The target is the bacterial toxin RelE, whose residues carry no prefix here: MHIIKPRTIREYERQHPDARASLEDWLIKVKAAKWDDISDVRQTFNRADPVVLQDGETVTVFNISGNKYRLITTVRYRKKKVFILMLLTHAEYSKETWKDQLCKPR

The starting antibody Fv, numbered sequentially along its heavy (H:) and light (L:) chains, is: VH: QVQLQQPGAELVQPGTSVRLSCKASGYTSRLHLFHWVKQRPGQGLEWIGEIFLYNGDTNYNEKFKTKATLTVDKSSSTAYMQLSSLTSEDSAVYYCTRSGINDDPFQYWGQGTLVTVSA VL: DIQMTQSPASLSASVGETVTITCRASGNVDNDVAWYQQKQGKSPQLLVYNTKTLADGVPSRFSGSESGTQYSLKINSLQPEDFGSYYCQHADPDPDTFGSGTKLELK

Predicted structure:
């Protein structure tokens, strides 16, 4: 998969040094993978979670450093791209306020 | 209904720059990619590049990497393309388009902006 | 970059005929091929995506198929509204490229 942008992961590593090893492992595995659907994603990361937003868009959530962090992405299967949205602590993820950053009232 | 609004025409001088706009309505999501497509008169379609509304991340066709600059205004759901150093080769219709939900192909198209570079 | 070689460049046909338009990919595009119709003076409209899947509202007389790296759009029993230009597109890998187009004209 092509990751958009790997530099964002490097920023997260600087902000969260305890996540560096897990984020580097994530980068290596994603770059080597070819995913056609969520089943393929789960063969690489068995706890990957597809979350459907209220507008019908799907994000794919990865565990980083066990349950300590959640890496929020959107996967474009046809284009073989993974877009990096945010890295959240477990507490921030559980509040679900991050969904408001992805949907805008109209 | 998703709609993409583009100005109908732009008349510009050689060697100048122009900024084209594409305003999206009917959507609340920021997870969409805007794409830009060039069509010269009587010719086919060329993909210029894409921009992610959420964070402004871009991917360009290498052919257009120095010609086009893509930006977004998240608050107005408007995508922009600036074309620089205009020549007669840049005279074309420029479409903006969006994928549908969950990375569907180019389902939504603007009416296009005709750019005429006066010789 | 993957190139889409589209043929024929133009095609004359009568209402009721069956026509086939082809695109050959220069490499593996993982069946991520779309087909668009463009009528004179209008923006393109999606007909087929994922090689074979008809977009909503597209009549069943349109069909997509593949054989190796060759992708085809077939139009059975042409109607007056089917005349215009047709483009294939691949989207995997980047950059997206379109075929050169086929102009379908009334004989």
């Amino acid at each position: 998969m092509h990751i958009i942008k790997p530099r964002t992961i490097r920023e997260y590593e600087r902000q969260h040094p305890d996540a560096r090893a897990s984020l580097e492992d994530w980068l290596i595995k994603v770059k080597a993978a070819k995913w056609d659907d969520i089943s393929d994603v789960r063969q690489t990361f068995n706890r990957a979670d597809p979350v459907v937003l209220q507008d019908g868009e799907t994000v794919t959530v990865f565990n980083i450093s066990g349950n300590k962090y959640r890496l929020i992405t959107t996967v474009r299967y046809r284009k073989k791209k993974v877009f990096i949205l945010m890295l959240l602590t477990h507490a921030e993820y559980s509040k679900e306020t991050w969904k408001d950053q992805l949907c805008k009232p109209r | 209904q998703v709609q993409l609004q583009q100005p109908g025409a732009e008349l510009v001088q050689p060697g100048t720059s122009v900024r084209l706009s594409c305003k999206a309505s009917g959507y609340t999501s920021r997870l969409h990619l805007f794409h830009w497509v060039k069509q010269r008169p009587g010719q086919g379609l060329e993909w210029i590049g894409e921009i992610f509304l959420y964070n402004g991340d871009t991917n360009y066709n290498e052919k257009f990497k120095t010609k086009a600059t893509l930006t977004v205004d998240k608050s107005s759901s408007t995508a922009y393309m600036q074309l620089s150093s205009l020549t007669s080769e840049d005279s074309a219709v420029y479409y903006c388009t969006r994928s549908g939900i969950n990375d569907d192909p180019f389902q939504y198209w603007g009416q296009g902006t005709l750019v005429t570079v006066s010789a | 970059d993957i190139q889409m070689t589209q043929s024929p460049a133009s095609l004359s046909a009568s209402v009721g005929e069956t026509v086939t338009i082809t695109c050959r990919a220069s490499g593996n595009v993982d069946n991520d091929v779309a087909w668009y119709q463009q009528k004179q003076g209008k923006s393109p409209q999606l007909l087929v995506y994922n090689t074979k899947t008809l977009a909503d509202g597209v009549p069943s007389r349109f069909s997509g198929s593949e054989s190796g790296t060759q992708y085809s759009l077939k139009i059975n029993s042409l109607q007056p509204e089917d005349f215009g230009s047709y483009y294939c597109q691949h989207a995997d890998p980047d950059p997206d490229t379109f075929g050169s187009g086929t102009k379908l004209e009334l004989k």

All structures and binding effects below are computed predictions, and none has been measured.

## Mutant 1

What does H:R30L + H:H32F do to the starting design? In CDR-H1, H:R30 makes only a backbone hydrogen bond with L102, and H:H32 rests against E57.

Predicted binding is improved, and this mutant becomes the template. H:L30 keeps the bond and packs against L102, C103 and K104, while H:F32 has no lasting contact. H:D103 also gains hydrogen bonds to the Y77 and R78 backbone. The added nonpolar packing may explain the gain.

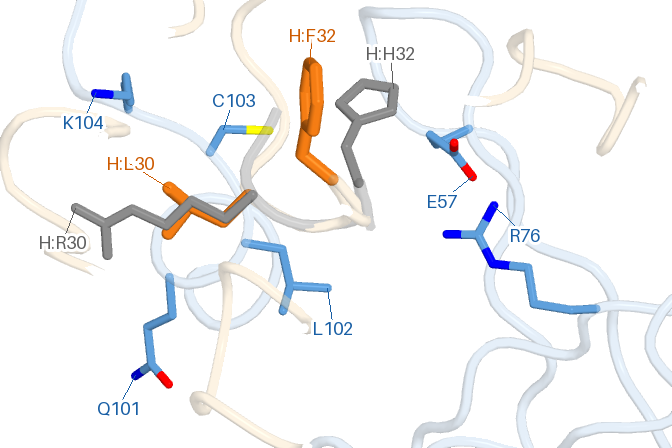
H:R30L + H:H32F near E57, L102, C103 and K104, with old side chains gray, new ones orange and target residues blue. Dashes in these pictures mark polar contacts in a single prediction; the text follows the consensus of the predictions, so the two can differ.

## Mutant 2

How does H:L30Y + H:D57N fare? H:L30 lies along L102 to K104, and H:D57 in CDR-H2 touches I4 and K5.

It scores below the template. Both new residues keep the same partners, so the contacts offer no clear explanation.

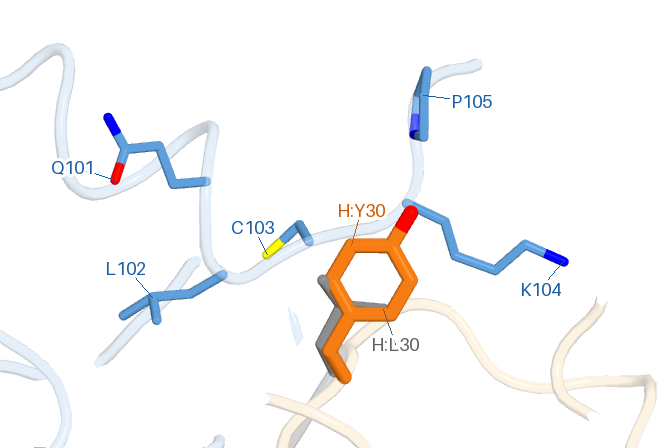
H:L30Y beside L102, C103 and K104.

## Mutant 3

What about H:L30G + H:F52H? Besides the leucine on L102 to K104, this replaces a CDR-H2 ring that covers T74, F83 and L85.

Predicted binding is far weaker, and no reliable bound arrangement emerges. Glycine has no side chain and histidine is more polar than phenylalanine, so two hydrophobic contacts probably suffer at once.

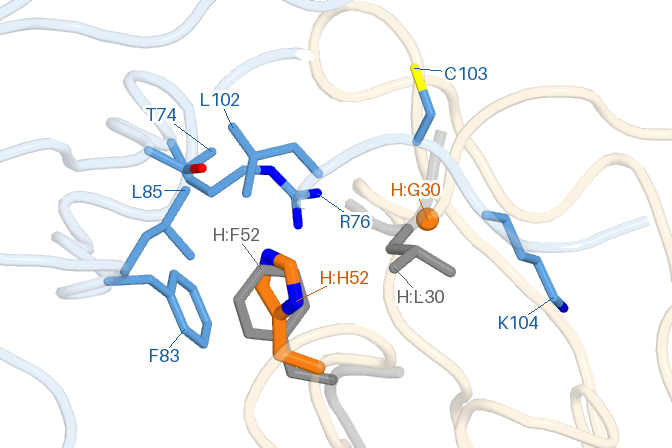
H:L30G + H:F52H with T74, F83, L85 and L102 to K104.

## Mutant 4

What follows from H:N59Y + L:D32W? H:N59 only grazes K81, while L:D32 in CDR-L1 forms a salt bridge with R78.

The pair is predicted to be deleterious. The new rings pack against K81 and R78 respectively, but that may not repay the lost charge pair.

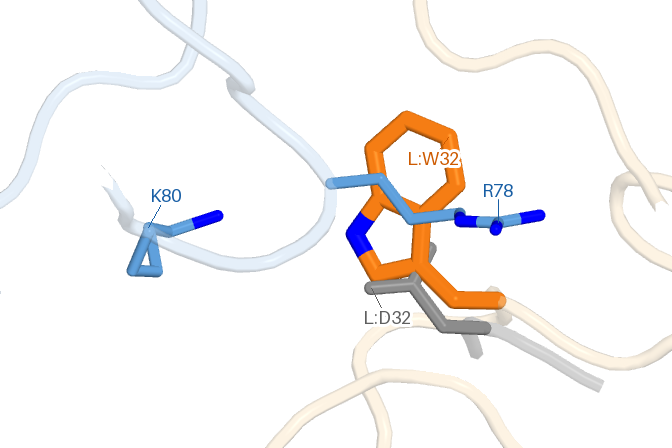
L:D32W near R78 and K80.

## Mutant 5

How does the complex respond to H:L30M + H:R98I? H:L30 contacts L102 to K104, and H:R98, at the base of CDR-H3, pairs with E57.

Predicted binding is reduced. Methionine keeps the leucine's contacts, but H:I98 leaves E57, and H:S29 loses its backbone hydrogen bond to D55. These polar losses are a plausible cause.

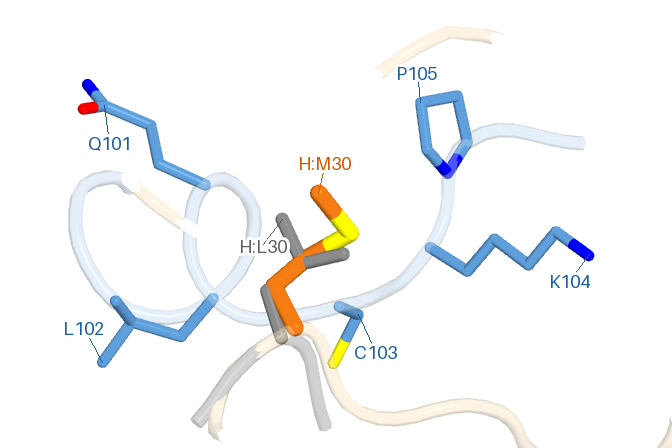
H:L30M beside L102, C103 and K104.

## Mutant 6

What is the effect of H:S29T + H:D57Y? H:S29 touches D55 and hydrogen-bonds to it through the backbone, while H:D57 lies against I4 and K5.

The substitutions are predicted to stabilize the complex, and both enter the template. Each keeps its partners and adds a hydrophobic one: H:T29 reaches L53, and H:Y57 reaches F83. Fuller coverage of these strand residues likely helps.

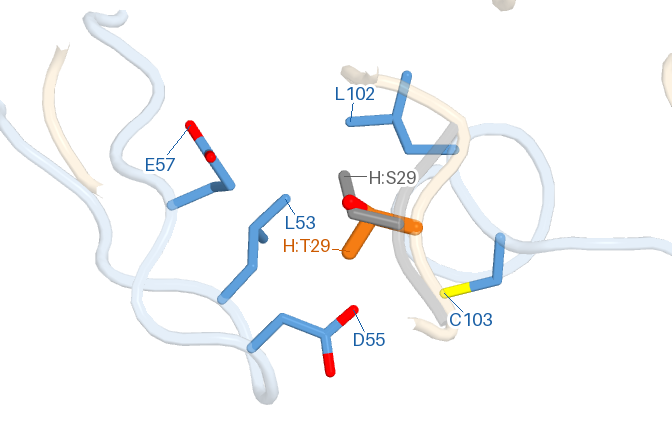
H:S29T near L53 and D55.

## Mutant 7

What happens with H:T29A + H:Y57F? The threonine contacts L53 and D55, and the tyrosine spans I4, K5 and F83.

This mutant scores far below the template. H:A29 loses L53 and the hydrogen bond to D55, H:F57 loses K5, and the bridge from H:R98 to E57 disappears. The hydroxyls and the threonine methyl may all matter, though their shares cannot be separated.

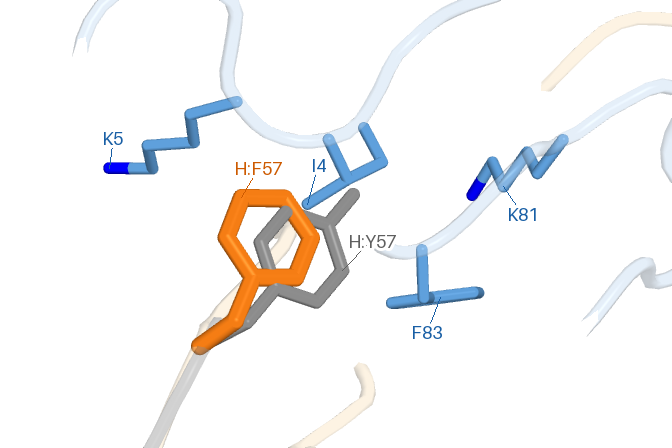
H:Y57F among I4, K5, K81 and F83.

## Mutant 8

Where does H:Y57V + L:D96Y land? H:Y57 covers I4, K5 and F83, and L:D96 in CDR-L3 makes a salt bridge with K79.

Predicted binding is weaker. Valine falls short of F83, L:Y96 merely brushes K79 and K81, and H:R98 again lets go of E57. Both lost packing and lost charge pairs could contribute.

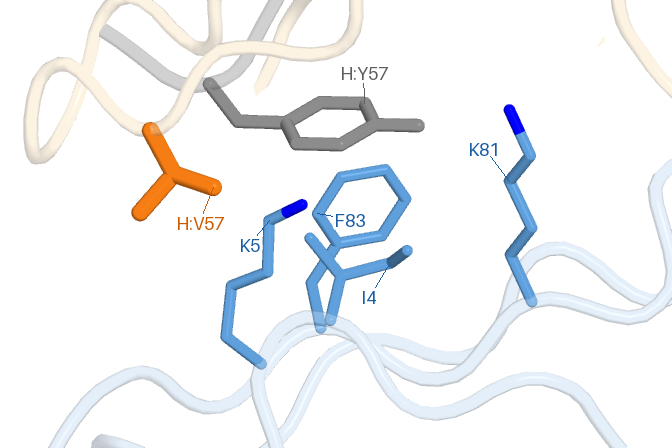
H:Y57V with I4, K5, K81 and F83.

## Mutant 9

What does H:F52L + H:P105V change? H:F52 now sits on F83 and L85, and H:P105 in CDR-H3 rests on R78.

It is predicted to destabilize the complex. H:L52 retains only F83, H:V105 hardly meets R78, and H:Y54 loses its hydrogen bond to the L85 backbone. New hydrogen bonds to I84 and T8 apparently do not offset the looser fit.

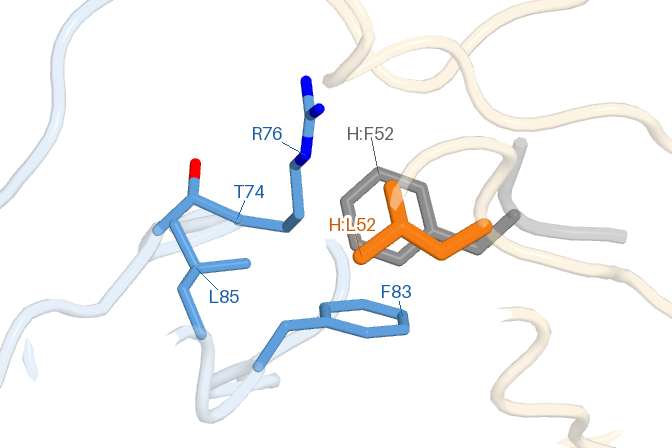
H:F52L near F83 and L85.

## Mutant 10

How does H:E50I + L:A91L compare? H:E50 in CDR-H2 pairs with K81, and the backbone of L:A91 hydrogen-bonds to K79.

Predicted binding is reduced. H:I50 makes no persistent contact, and L:L91 only repeats the backbone bond. Removing an acid from this basic surface is the likely cost, despite a new bridge from H:D104 to R78.

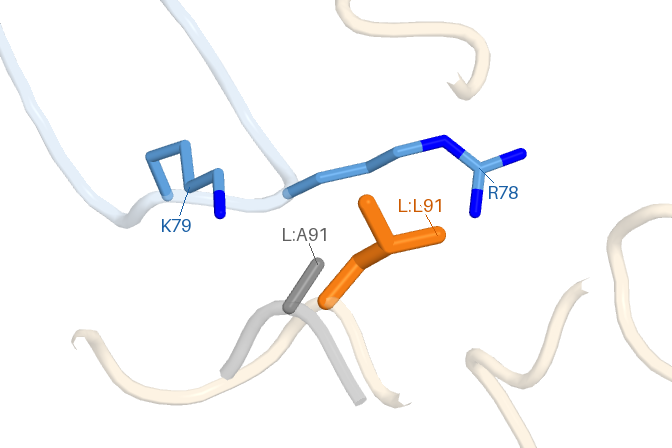
L:A91L beside R78 and K79.

## Mutant 11

What comes of H:Y57D + H:D103N? H:Y57 contacts I4, K5 and F83, while H:D103 in CDR-H3 packs on R76 and R78 and hydrogen-bonds with the latter.

The combination is predicted to be deleterious. H:D57 gains a salt bridge with K5 but gives up F83, and H:N103 disengages from the target. Either loss could be responsible.

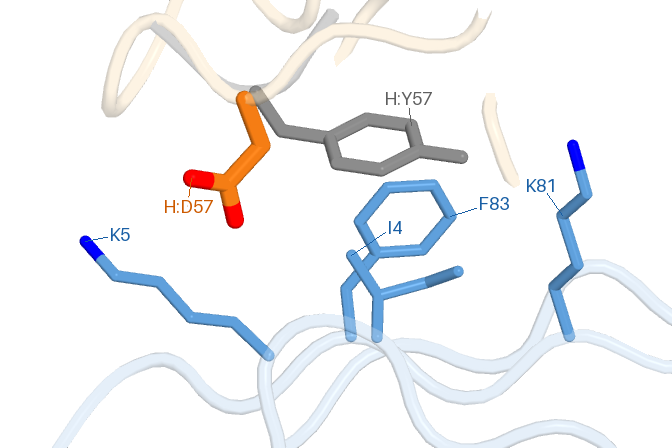
H:Y57D among I4, K5, K81 and F83.

## Mutant 12

And H:Y57D + L:D30G? The same tyrosine on I4, K5 and F83 is replaced, along with a CDR-L1 aspartate close to the like-charged D36.

It scores below the template. H:D57 again trades F83 for a bridge to K5, and L:G30 has no stable contact. Since removing a repulsion should be harmless, suspicion falls on the missing tyrosine, although glycine could also loosen its loop.

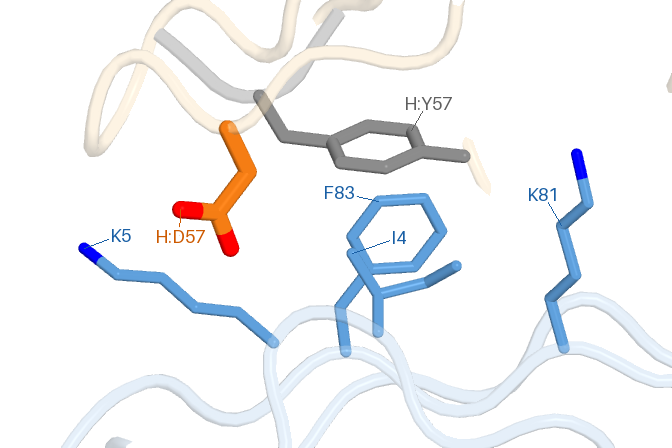
H:Y57D shown with I4, K5, K81 and F83.

## Mutant 13

What does H:D103W + L:D96W do? These aspartates face a basic stretch, with H:D103 at R76 and R78 and L:D96 bridging to K79.

Predicted binding is much weaker. H:W103 finds no lasting partner, L:W96 only packs on K79, and H:L31 loses its backbone bond to R76. Two such bulky rings may be hard to accommodate in place of the acids.

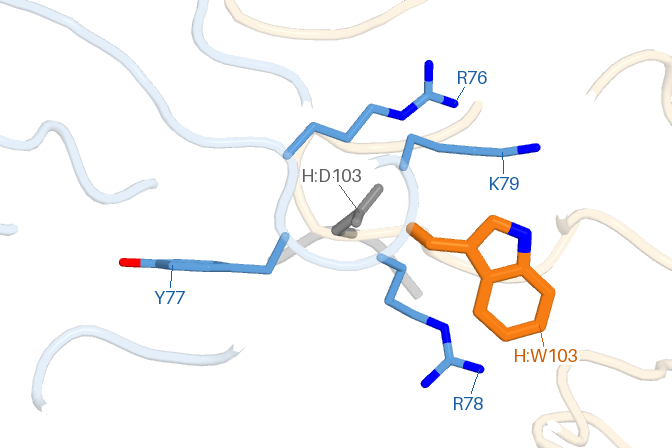
H:D103W near R76, Y77, R78 and K79.

## Mutant 14

How does H:L33F + H:N55D turn out? H:L33 in CDR-H1 packs on F83, and H:N55 in CDR-H2 scarcely reaches I84.

The pair is predicted to be beneficial and joins the template. H:F33 contacts both R76 and F83, while H:D55 forms a salt bridge and a backbone hydrogen bond with K5. H:E50 also switches from K81 to R76. A ring suits both arginine and phenylalanine, and an acid suits lysine, so both substitutions may contribute.

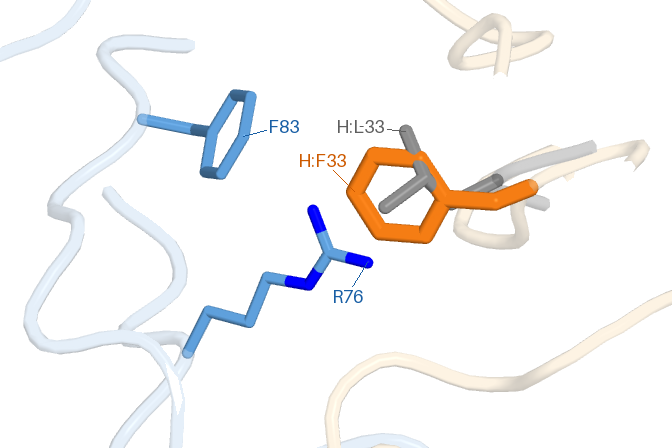
H:L33F with R76 and F83.

## Mutant 15

What results from H:D103L + L:D96Y? H:D103 now bridges to R76 and touches R78 and K79, while L:D96 still pairs with K79.

Predicted binding is essentially unchanged, and the template stays. H:L103 drops out of the interface, but L:Y96 hydrogen-bonds to R76 and packs on K79, which may compensate.

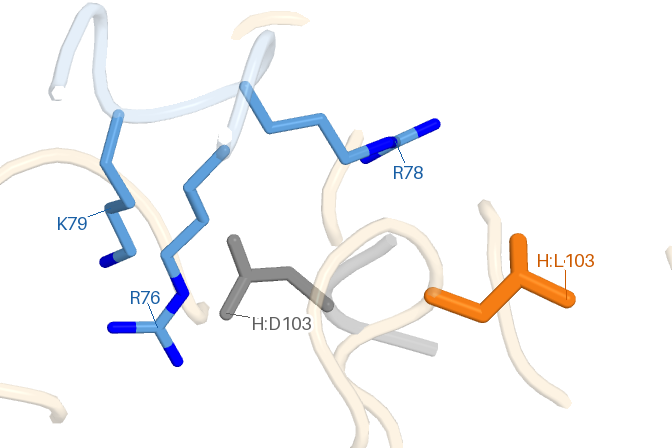
H:D103L near R76, R78 and K79.

## Mutant 16

What about H:F34M + H:S99D? H:F34 in CDR-H1 has no regular target contact, and H:S99 in CDR-H3 just skims R76.

The mutant is predicted to destabilize the complex. Neither new residue engages the target, yet H:E50 returns from R76 to K81, and H:I101 loses T74 and its hydrogen bond to E57. The effect is probably indirect, through loop shape.

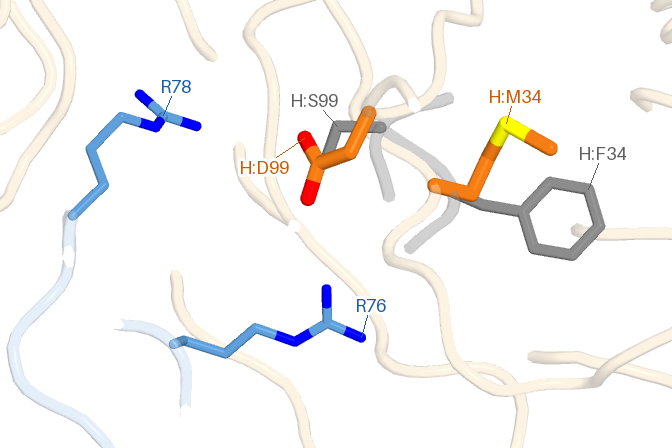
H:F34M + H:S99D with R76 and R78.

## Mutant 17

What happens in CDR-L3 with L:A91Y + L:D96Y? Both positions meet K79, the first by a backbone hydrogen bond and the second by a salt bridge.

The change is predicted to be about neutral and is not kept. L:Y91 preserves the bond, and L:Y96 packs on K79. H:D103 releases R76 while H:I101 and H:N102 take it up, suggesting an even exchange.

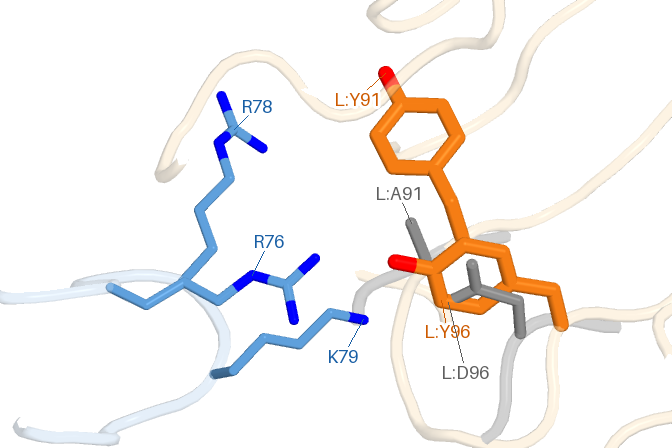
L:A91Y + L:D96Y near R76, R78 and K79.

## Mutant 18

How does L:N31D + L:D96Y perform? L:N31 in CDR-L1 has no consistent partner, and L:D96 pairs with K79.

Predicted binding is roughly unchanged, so the template stands. L:D31 stays uninvolved, while L:Y96 packs on K79 and hydrogen-bonds to R76, seemingly making up for the salt bridge.

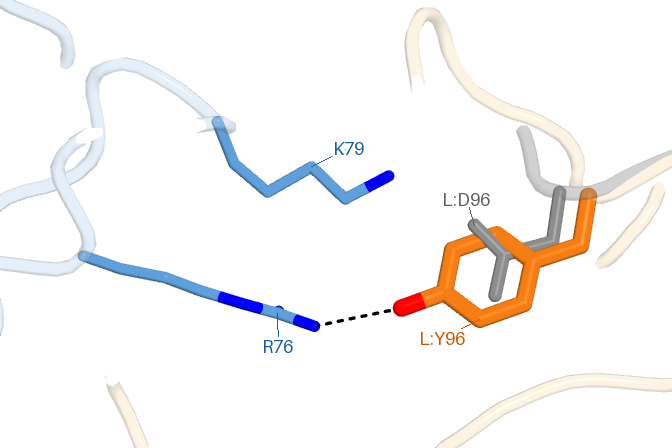
L:D96Y with R76 and K79.

## The resulting design

The best design overall is mutant 14, which carries H:S29T + H:R30L + H:H32F + H:L33F + H:N55D + H:D57Y. Its interface is modelled with confidence, and its predicted binding is far stronger than the starting design's.

Its sequence is: VH: QVQLQQPGAELVQPGTSVRLSCKASGYTTLLFFFHWVKQRPGQGLEWIGEIFLYDGYTNYNEKFKTKATLTVDKSSSTAYMQLSSLTSEDSAVYYCTRSGINDDPFQYWGQGTLVTVSA VL: DIQMTQSPASLSASVGETVTITCRASGNVDNDVAWYQQKQGKSPQLLVYNTKTLADGVPSRFSGSESGTQYSLKINSLQPEDFGSYYCQHADPDPDTFGSGTKLELK

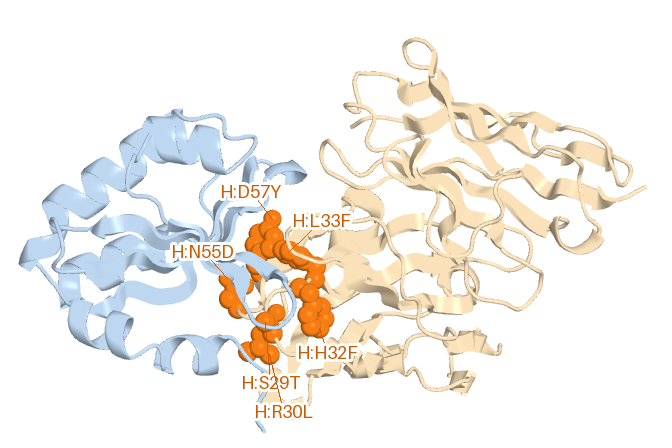
The whole final complex, with the target pale blue, the binder pale orange and side chains that differ from the start as orange spheres.

What does RelE want from a binder? The predictions favor hydrophobic coverage of F83, L85 and L102, bordered by acids that meet its basic residues. Because substitutions come in pairs, preferences at single positions remain inferences.

CDR-H1 does best with threonine at H:29 against L53 and D55, and leucine at H:30 along L102 to K104, while H:L31 covers L85 and L102. Aromatic rings at H:33, H:52 and H:57 gather around F83, with tyrosine preferred at H:57, and H:Y54 packs on L85 and bonds to its backbone.

Among the acids, H:D55 meets K5, H:E50 and H:D103 meet R76, and L:D94 and L:D96 meet K79. In the final template, tyrosine is tolerated at L:96, even alongside leucine at H:103, but brings no predicted gain.

The predictions argue against shrinking the side chains at H:29, H:30, H:52 or H:57, placing tryptophans against the R76 to K79 stretch, and replacing H:E50 or H:R98 with isoleucine. Even positions with little target contact, such as H:34 and H:99, call for care.